A tryptophan near the start of the chain stands out in this binding site, which belongs to a RinA family phage transcriptional regulator from Actinomycetes. The binder is a helical minibinder of 79 residues. Every structure and outcome here is a computed view of the interface, not a laboratory measurement.

Target sequence: MNDHPIWDYFDYRKAAIGVLQDYATQAVILQQGDGYANELKASLTSIGSPRFDGLPRGNNRHAGEARVCSILDNLDALKARNQKAQAYMDWFNPAWESLSDDDRLVLEVFFLDDLSAEDAAVKVAEHFYVERKTAFAKKQRALARFARLLFGRD

Starting binder: SEPMERMIEAMEMYALLGKDIEEFREEVEETIRQAEEAYEKPPEKTEEALAELEEFKRKLLEVLREAIERDEERRRAAQ

Computed backbone of the complex, before any changes:
């Protein structure tokens, strides 16, 4: 028992909402990242193509080197960003996958499906054959269970 | 304490996501305010609770400092 009294009064559900919002962002980043990397790699291929008849010396060669360095720096930055997004997912997923299917559906509808709270409540209420008031109660219970998985407290 | 460690870990994960540094600063400040409010709610204030609050604030501000340093390095590398 290493808990101190201040943690009895902390708002873990607000923190869990933030975690869910960040998860949605990271999922999009990982989904889109391969496409952007392929565009950058294609740019490297076009810079290196022999094209013709001979080049003026000097500034054109340095400009090509600077462009290649910029592209490689962008690929490294993209790789680092994707690694960070994957680290977030590796931290997030054990808690997320431990939820019941019902709790996960409730949290997806309320926080991940880009719906207003009212539209989400209607959708949850229709899915579970309950009133809107019960749908909001399901939201609060699902958040509490998720917060407990993330933080050990709710 | 486990709740403190888990909250610091969550803030470390937020910092990794490459958020706008001013948005991250605001998140750190809000989290500190919530901890300060949680400290003030019990009827008795103990030295242990105060020490826990101070340690939490110290750890969060260090996470923020490291995020600021990474943002500055990124800007220098981009010049």
């Amino acid at each position: 028992m290493n808990d101190h009294p201040i943690w009895d009064y902390f708002d873990y559900r607000k923190a869990a909402i933030g975690v869910l919002q960040d998860y949605a962002t990271q999922a999009v980043i990982l989904q889109q990242g391969d496409g952007y990397a392929n565009e950058l790699k294609a740019s490297l291929t076009s810079i290196g193509s022999p094209r013709f008849d001979g080049l003026p010396r000097g500034n054109n060669r340095h400009a090509g080197e600077a462009r290649v360095c910029s592209i490689l720096d962008n690929l490294d930055a993209l790789k680092a960003r994707n690694q960070k997004a994957q680290a977030y997912m590796d931290w997030f997923n054990p808690a997320w996958e431990s939820l019941s299917d019902d709790d996960r559906l409730v949290l997806e509808v309320f926080f991940l499906d880009d719906l207003s709270a009212e539209d989400a409540a209607v959708k949850v209420a229709e899915h579970f054959y309950v009133e809107r008031k019960t749908a909001f109660a399901k939201k609060q219970r699902a958040l509490a269970r998720f917060a407990r998985l993330l933080f050990g407290r709710d | 304490s486990e709740p403190m460690e888990r909250m610091i870990e969550a803030m470390e994960m937020y910092a990794l996501l490459g958020k706008d540094i001013e948005e991250f600063r605001e998140e750190v400040e809000e989290t500190i305010r919530q901890a300060e409010e949680a400290y003030e709610k019990p009827p008795e204030k103990t030295e242990e609770a105060l020490a826990e609050l101070e340690e939490f604030k110290r750890k969060l501000l260090e996470v923020l400092r490291e995020a600021i340093e990474r943002d500055e390095e990124r800007r220098r590398a981009a010049q």

At the start, the binder's first helix lies along the target's W7, F10, W91 and F151. Its second helix meets target I6, Y9 and F10, and its third also reaches W7. Each step makes one or more swaps in the working design, the best binder so far.

Does A35→F improve, impair or maintain binding? It is predicted to impair it and is dropped. Binder A35, in the second helix, only grazes target F10, and with phenylalanine the binder has no reliable placement. There may be too little room for a ring.

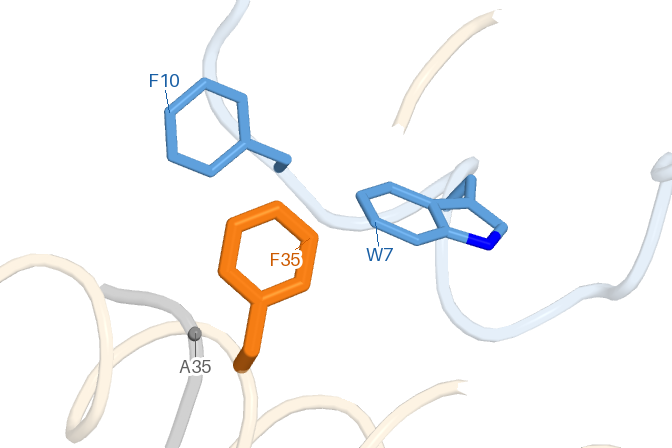
A35→F near target W7 and F10, with the old side chain gray, the new one orange and target residues blue. Only one of the repeated predictions is pictured each time, with dashes for its possible hydrogen bonds; only those that persist from model to model count as bonds in the text.

Does P42→L favour or disfavour binding? It favours predicted binding and joins the working design. Proline in this binder loop touches target Y9, whereas leucine also reaches P5 and I6. The longer nonpolar side chain probably covers this hydrophobic patch more fully.

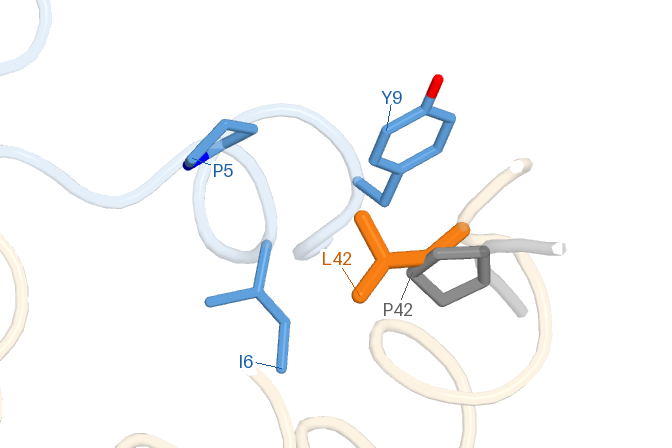
P42→L beside target P5, I6 and Y9.

Would the binder bind better or worse after P3→E + E30→K + A38→E + K41→E? Far worse, by prediction, so none is kept. Beforehand, binder P3 touches target D3, W7 and R153, binder E30 forms a salt bridge with target K14, and binder A38 and K41 rest on target Y9. The variant has no dependable pose. Reversing the charge opposite K14 could hurt, but no swap can be blamed alone.

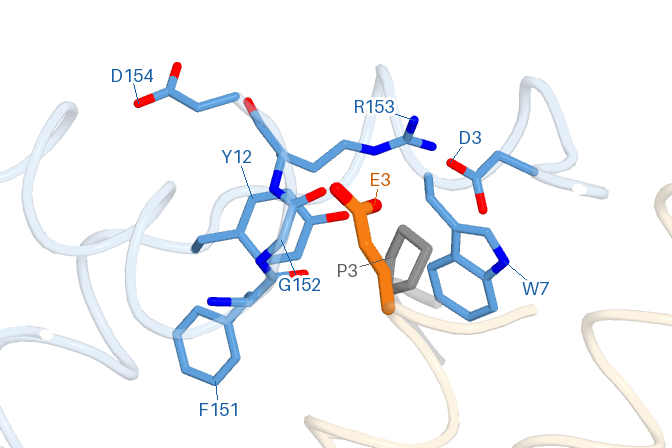
P3→E, laid onto the earlier design's pose, near target D3, W7, Y12 and R153.

Does M7→R push affinity up or down? Down, as computed, so methionine stays. From the first helix, binder M7 nestles against target F10, Y12 and F151, while the arginine variant cannot be placed with confidence. A charged group probably suits this aromatic cluster poorly.

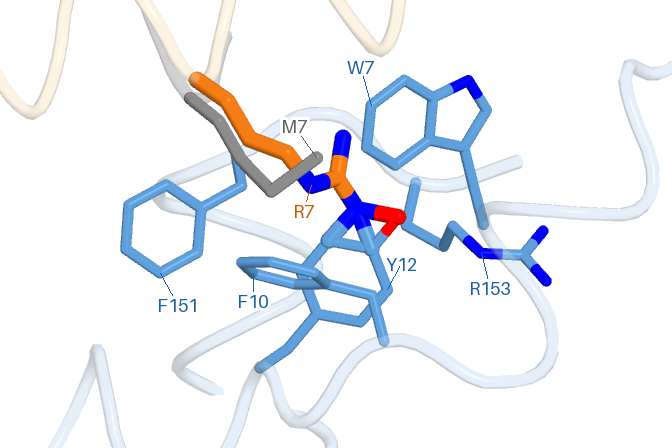
M7→R among target W7, F10, Y12 and F151.

For the L16→E variant, which way does binding move, if at all? Downward: predicted binding deteriorates, and the swap is set aside. Binder L16, at the end of the first helix, leans on target K84. Glutamate could in principle pair with that lysine, but no trustworthy pose emerges to explain the result.

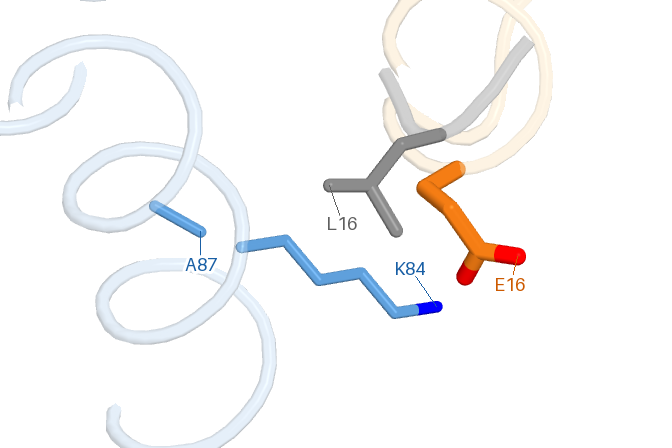
L16→E beside target K84 and A87.

Is S1→R + M13→L likely to improve, impair or maintain binding? It impairs modelled binding, and neither swap is retained. Binder S1 touches target D3 and hydrogen-bonds to W7, while binder M13 lies against target Y88 and W91. The variant's position is uncertain, and disturbing either site could account for the decline.

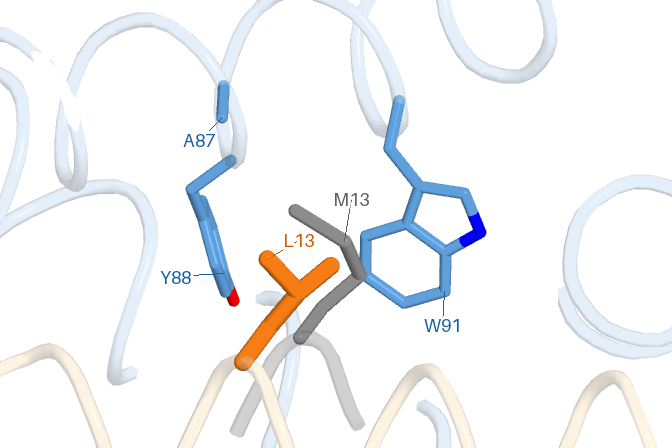
M13→L near target A87, Y88 and W91.

Is binding favoured or disfavoured by S1→P + E2→D + R6→Q + E48→Q? It is strongly disfavoured in the prediction, so the working design stands. Binder S1 and E2 originally contact target D3, and binder E48 touches target H4. Binder R6 hydrogen-bonds to the backbone of target L149 and lies against F151. With no credible pose for the variant, the loss cannot be traced to one swap.

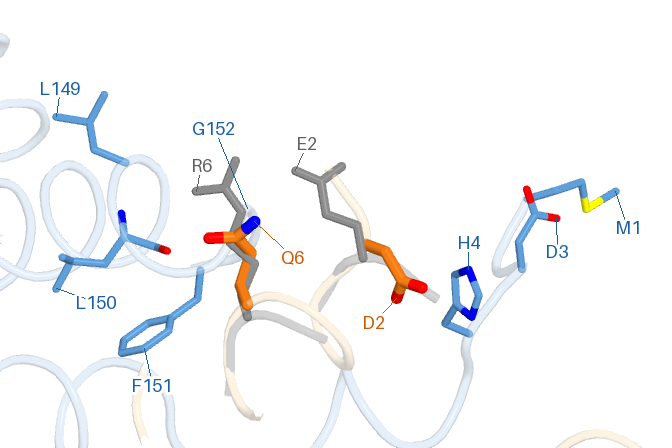
R6→Q and E2→D near target D3, L149, L150 and F151.

Would binding be better or worse after A10→Y + L16→E? Better, as modelled, and both are carried forward. In the first helix, binder A10 touches target W91 and F151. Tyrosine keeps these contacts, reaches target V19 and hydrogen-bonds to D22, while binder E16 forms a salt bridge with target K84.

Since L16→E alone fares worse in the same background, tyrosine appears to make the difference. Its ring suits the nonpolar surface, and its hydroxyl suits the acid at the edge.

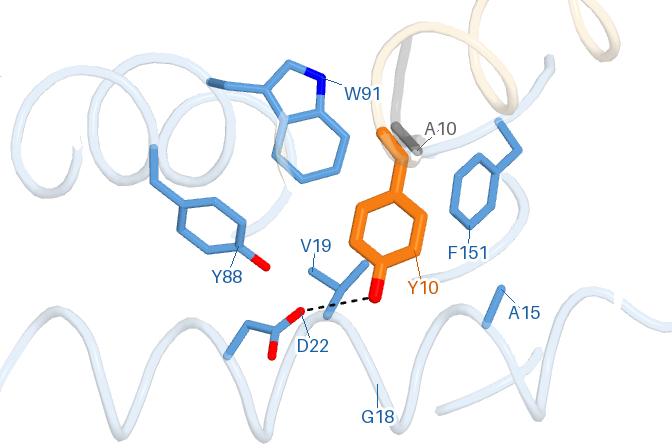
A10→Y among target V19, D22, Y88, W91 and F151.

Does A38→Q send affinity up or down? Sharply down, the prediction says, so alanine stays. Binder A38, in the second helix, fits against target I6, Y9 and F10. Glutamine loses F10, as does binder A35, and binder K41 and L42 lose target Y9. Despite new contacts from binder T31 and Q34, the larger, polar side chain seems to spoil a close fit.

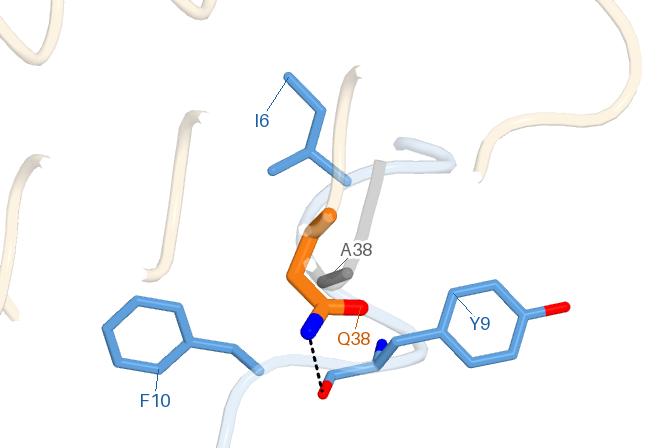
A38→Q beside target I6, Y9 and F10.

For M4→R + I8→V + Y14→A + A49→N, what is the direction of any change? Upward: predicted binding improves greatly, and this becomes the working design. Binder position 4 still rests on target W7, and position 8 still has no lasting target contact. Binder A14 largely gives up the tyrosine's contact with target D22, while binder N49 meets target P5 where alanine only brushed I6.

Binder Y10 also gains contact with target Y88 and a hydrogen bond to the backbone of G18. Removing the neighbouring tyrosine may let it settle, though no swap is tested separately.

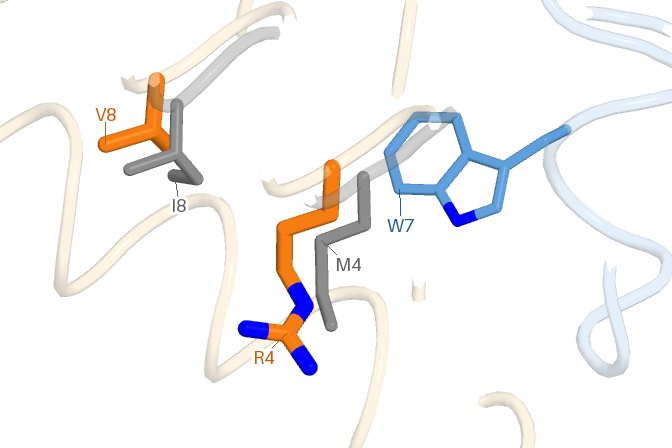
M4→R and I8→V with target W7.

Should E2→Y + R4→M improve, impair or maintain binding? It is expected to maintain it and is not adopted. Binder E2 has no steady partner, whereas tyrosine reaches target F151 and G152. Binder position 4 touches target W7 either way. The added contacts may be offset as binder R6 loses its hydrogen bond to target L149 and binder N49 leaves target P5.

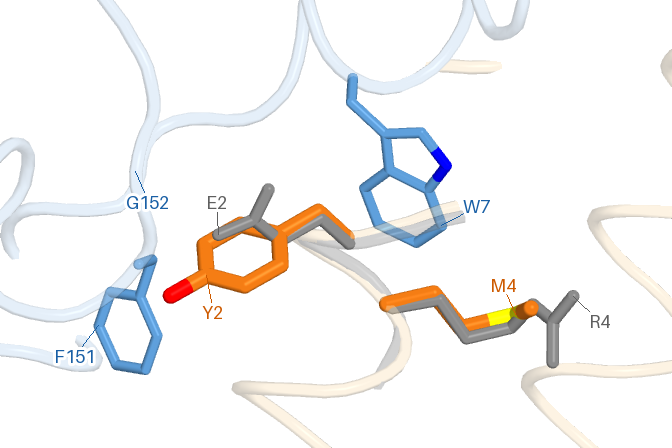
E2→Y and R4→M with target W7, F151 and G152.

Does Y10→A + K41→S favour or disfavour binding? It heavily disfavours computed binding and is discarded. Binder S41 still touches target Y9, but binder A10 retains only target W91, losing V19, Y88, F151 and the tyrosine's hydrogen bonds. Binder R6 also loses its bonds to the target backbone. The missing tyrosine is the likelier cause, although serine may contribute.

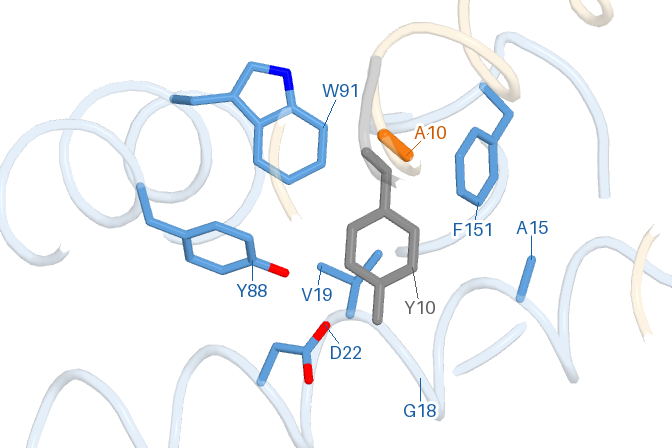
Y10→A among target G18, V19, D22, Y88, W91 and F151.

Would the binder hold better or worse after E9→K? Neither: predicted binding is similar, and E9 remains. Either side chain at this first-helix position only skims target W91, which may be why reversing the charge matters little.

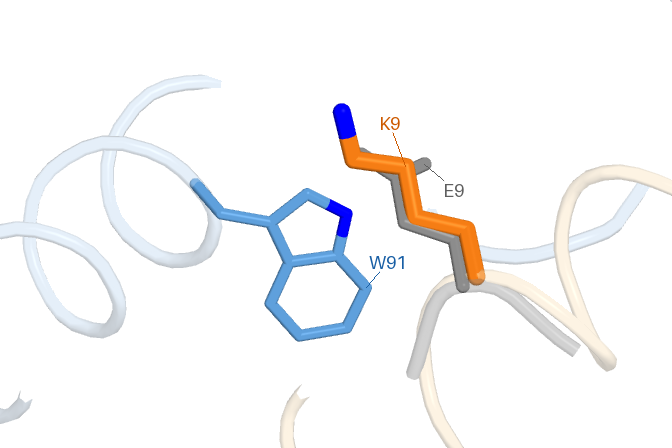
E9→K beside target W91.

Is affinity pushed up or down by E2→P + M7→H + Y10→L + L17→E? Far down, as predicted, and the working design is unchanged. Binder position 2 still has no steady contact, and binder H7 keeps target F10 but trades Y12 and F151 for A15. Binder L10 preserves the tyrosine's nonpolar contacts without its hydrogen bonds. In the binder's loop, L17 lies against target D22, Q26 and Y88, whereas E17 brings a like charge close to D22. Any of these last three swaps could be costly.

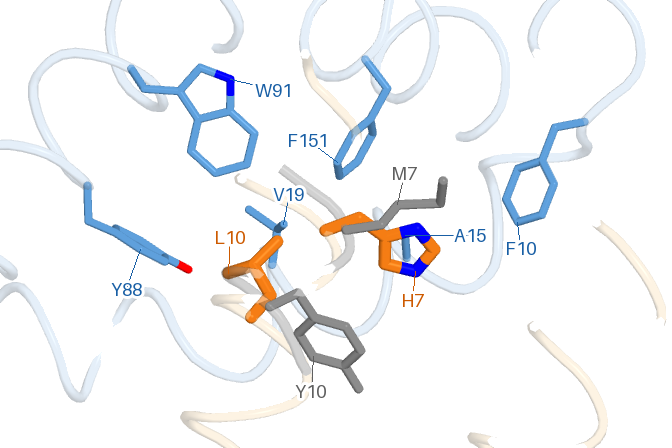
Y10→L and M7→H, with the old binder laid onto the new pose, near target F10, A15, V19, Y88, W91 and F151.

For the M7→V variant, which way does binding shift? No directional change is predicted, and methionine is kept. Valine touches the same target F10, Y12 and F151, suggesting that a smaller nonpolar side chain suffices. Binder R6 loses its hydrogen bonds to the target backbone without an evident net cost.

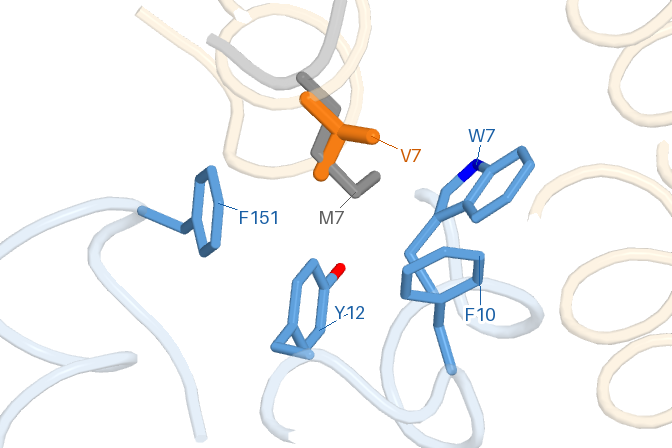
M7→V among target W7, F10, Y12 and F151.

Does E52→Y improve, impair or maintain binding? It maintains modelled binding and is not taken up. In the third helix, binder E52 touches target H4 and W7 and hydrogen-bonds to W7. Tyrosine does the same and adds target I6, so the two seem to fill much the same role.

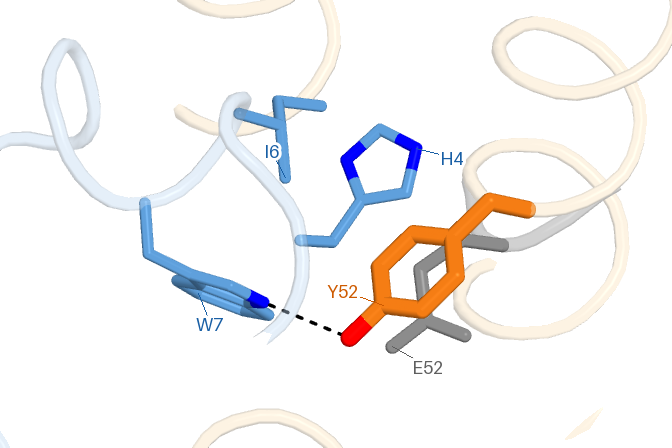
E52→Y beside target H4, I6 and W7.

The best design overall comes from the tenth step and carries M4→R + I8→V + A10→Y + Y14→A + L16→E + P42→L + A49→N. It is predicted to bind far better than the start, with a confidently modelled interface.

Final binder: SEPRERMVEYMEMAAELGKDIEEFREEVEETIRQAEEAYEKLPEKTEENLAELEEFKRKLLEVLREAIERDEERRRAAQ

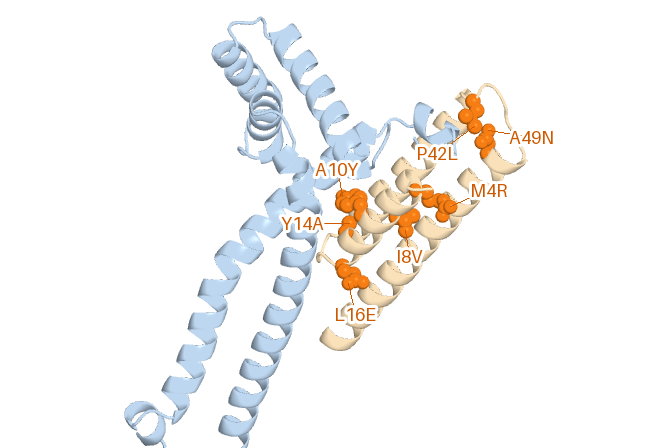
The final complex, with the target pale blue, the binder pale orange and side chains that differ from the start as orange spheres.

Against this target, the predictions favour nonpolar cover for its aromatic patches, with polar partners at their edges. Tyrosine at binder position 10 supplies both, lying against target V19, Y88, W91 and F151 while hydrogen-bonding to D22 and the nearby backbone. Binder position 7 suits methionine or valine, and position 42 suits leucine against target P5, I6 and Y9. Glutamate or tyrosine serves at binder position 52, beside target W7.

The favoured design also keeps binder M13 and L17 against target Y88, and has salt bridges from binder E16, K19 and E30 to target K84, D22 and K14 respectively, though none is shown to help by itself. The predictions favour keeping alanine at binder positions 35 and 38, where the second helix runs close to the target. They argue against bulk there, against arginine at position 7 and, less certainly, against an acid at position 17 facing target D22.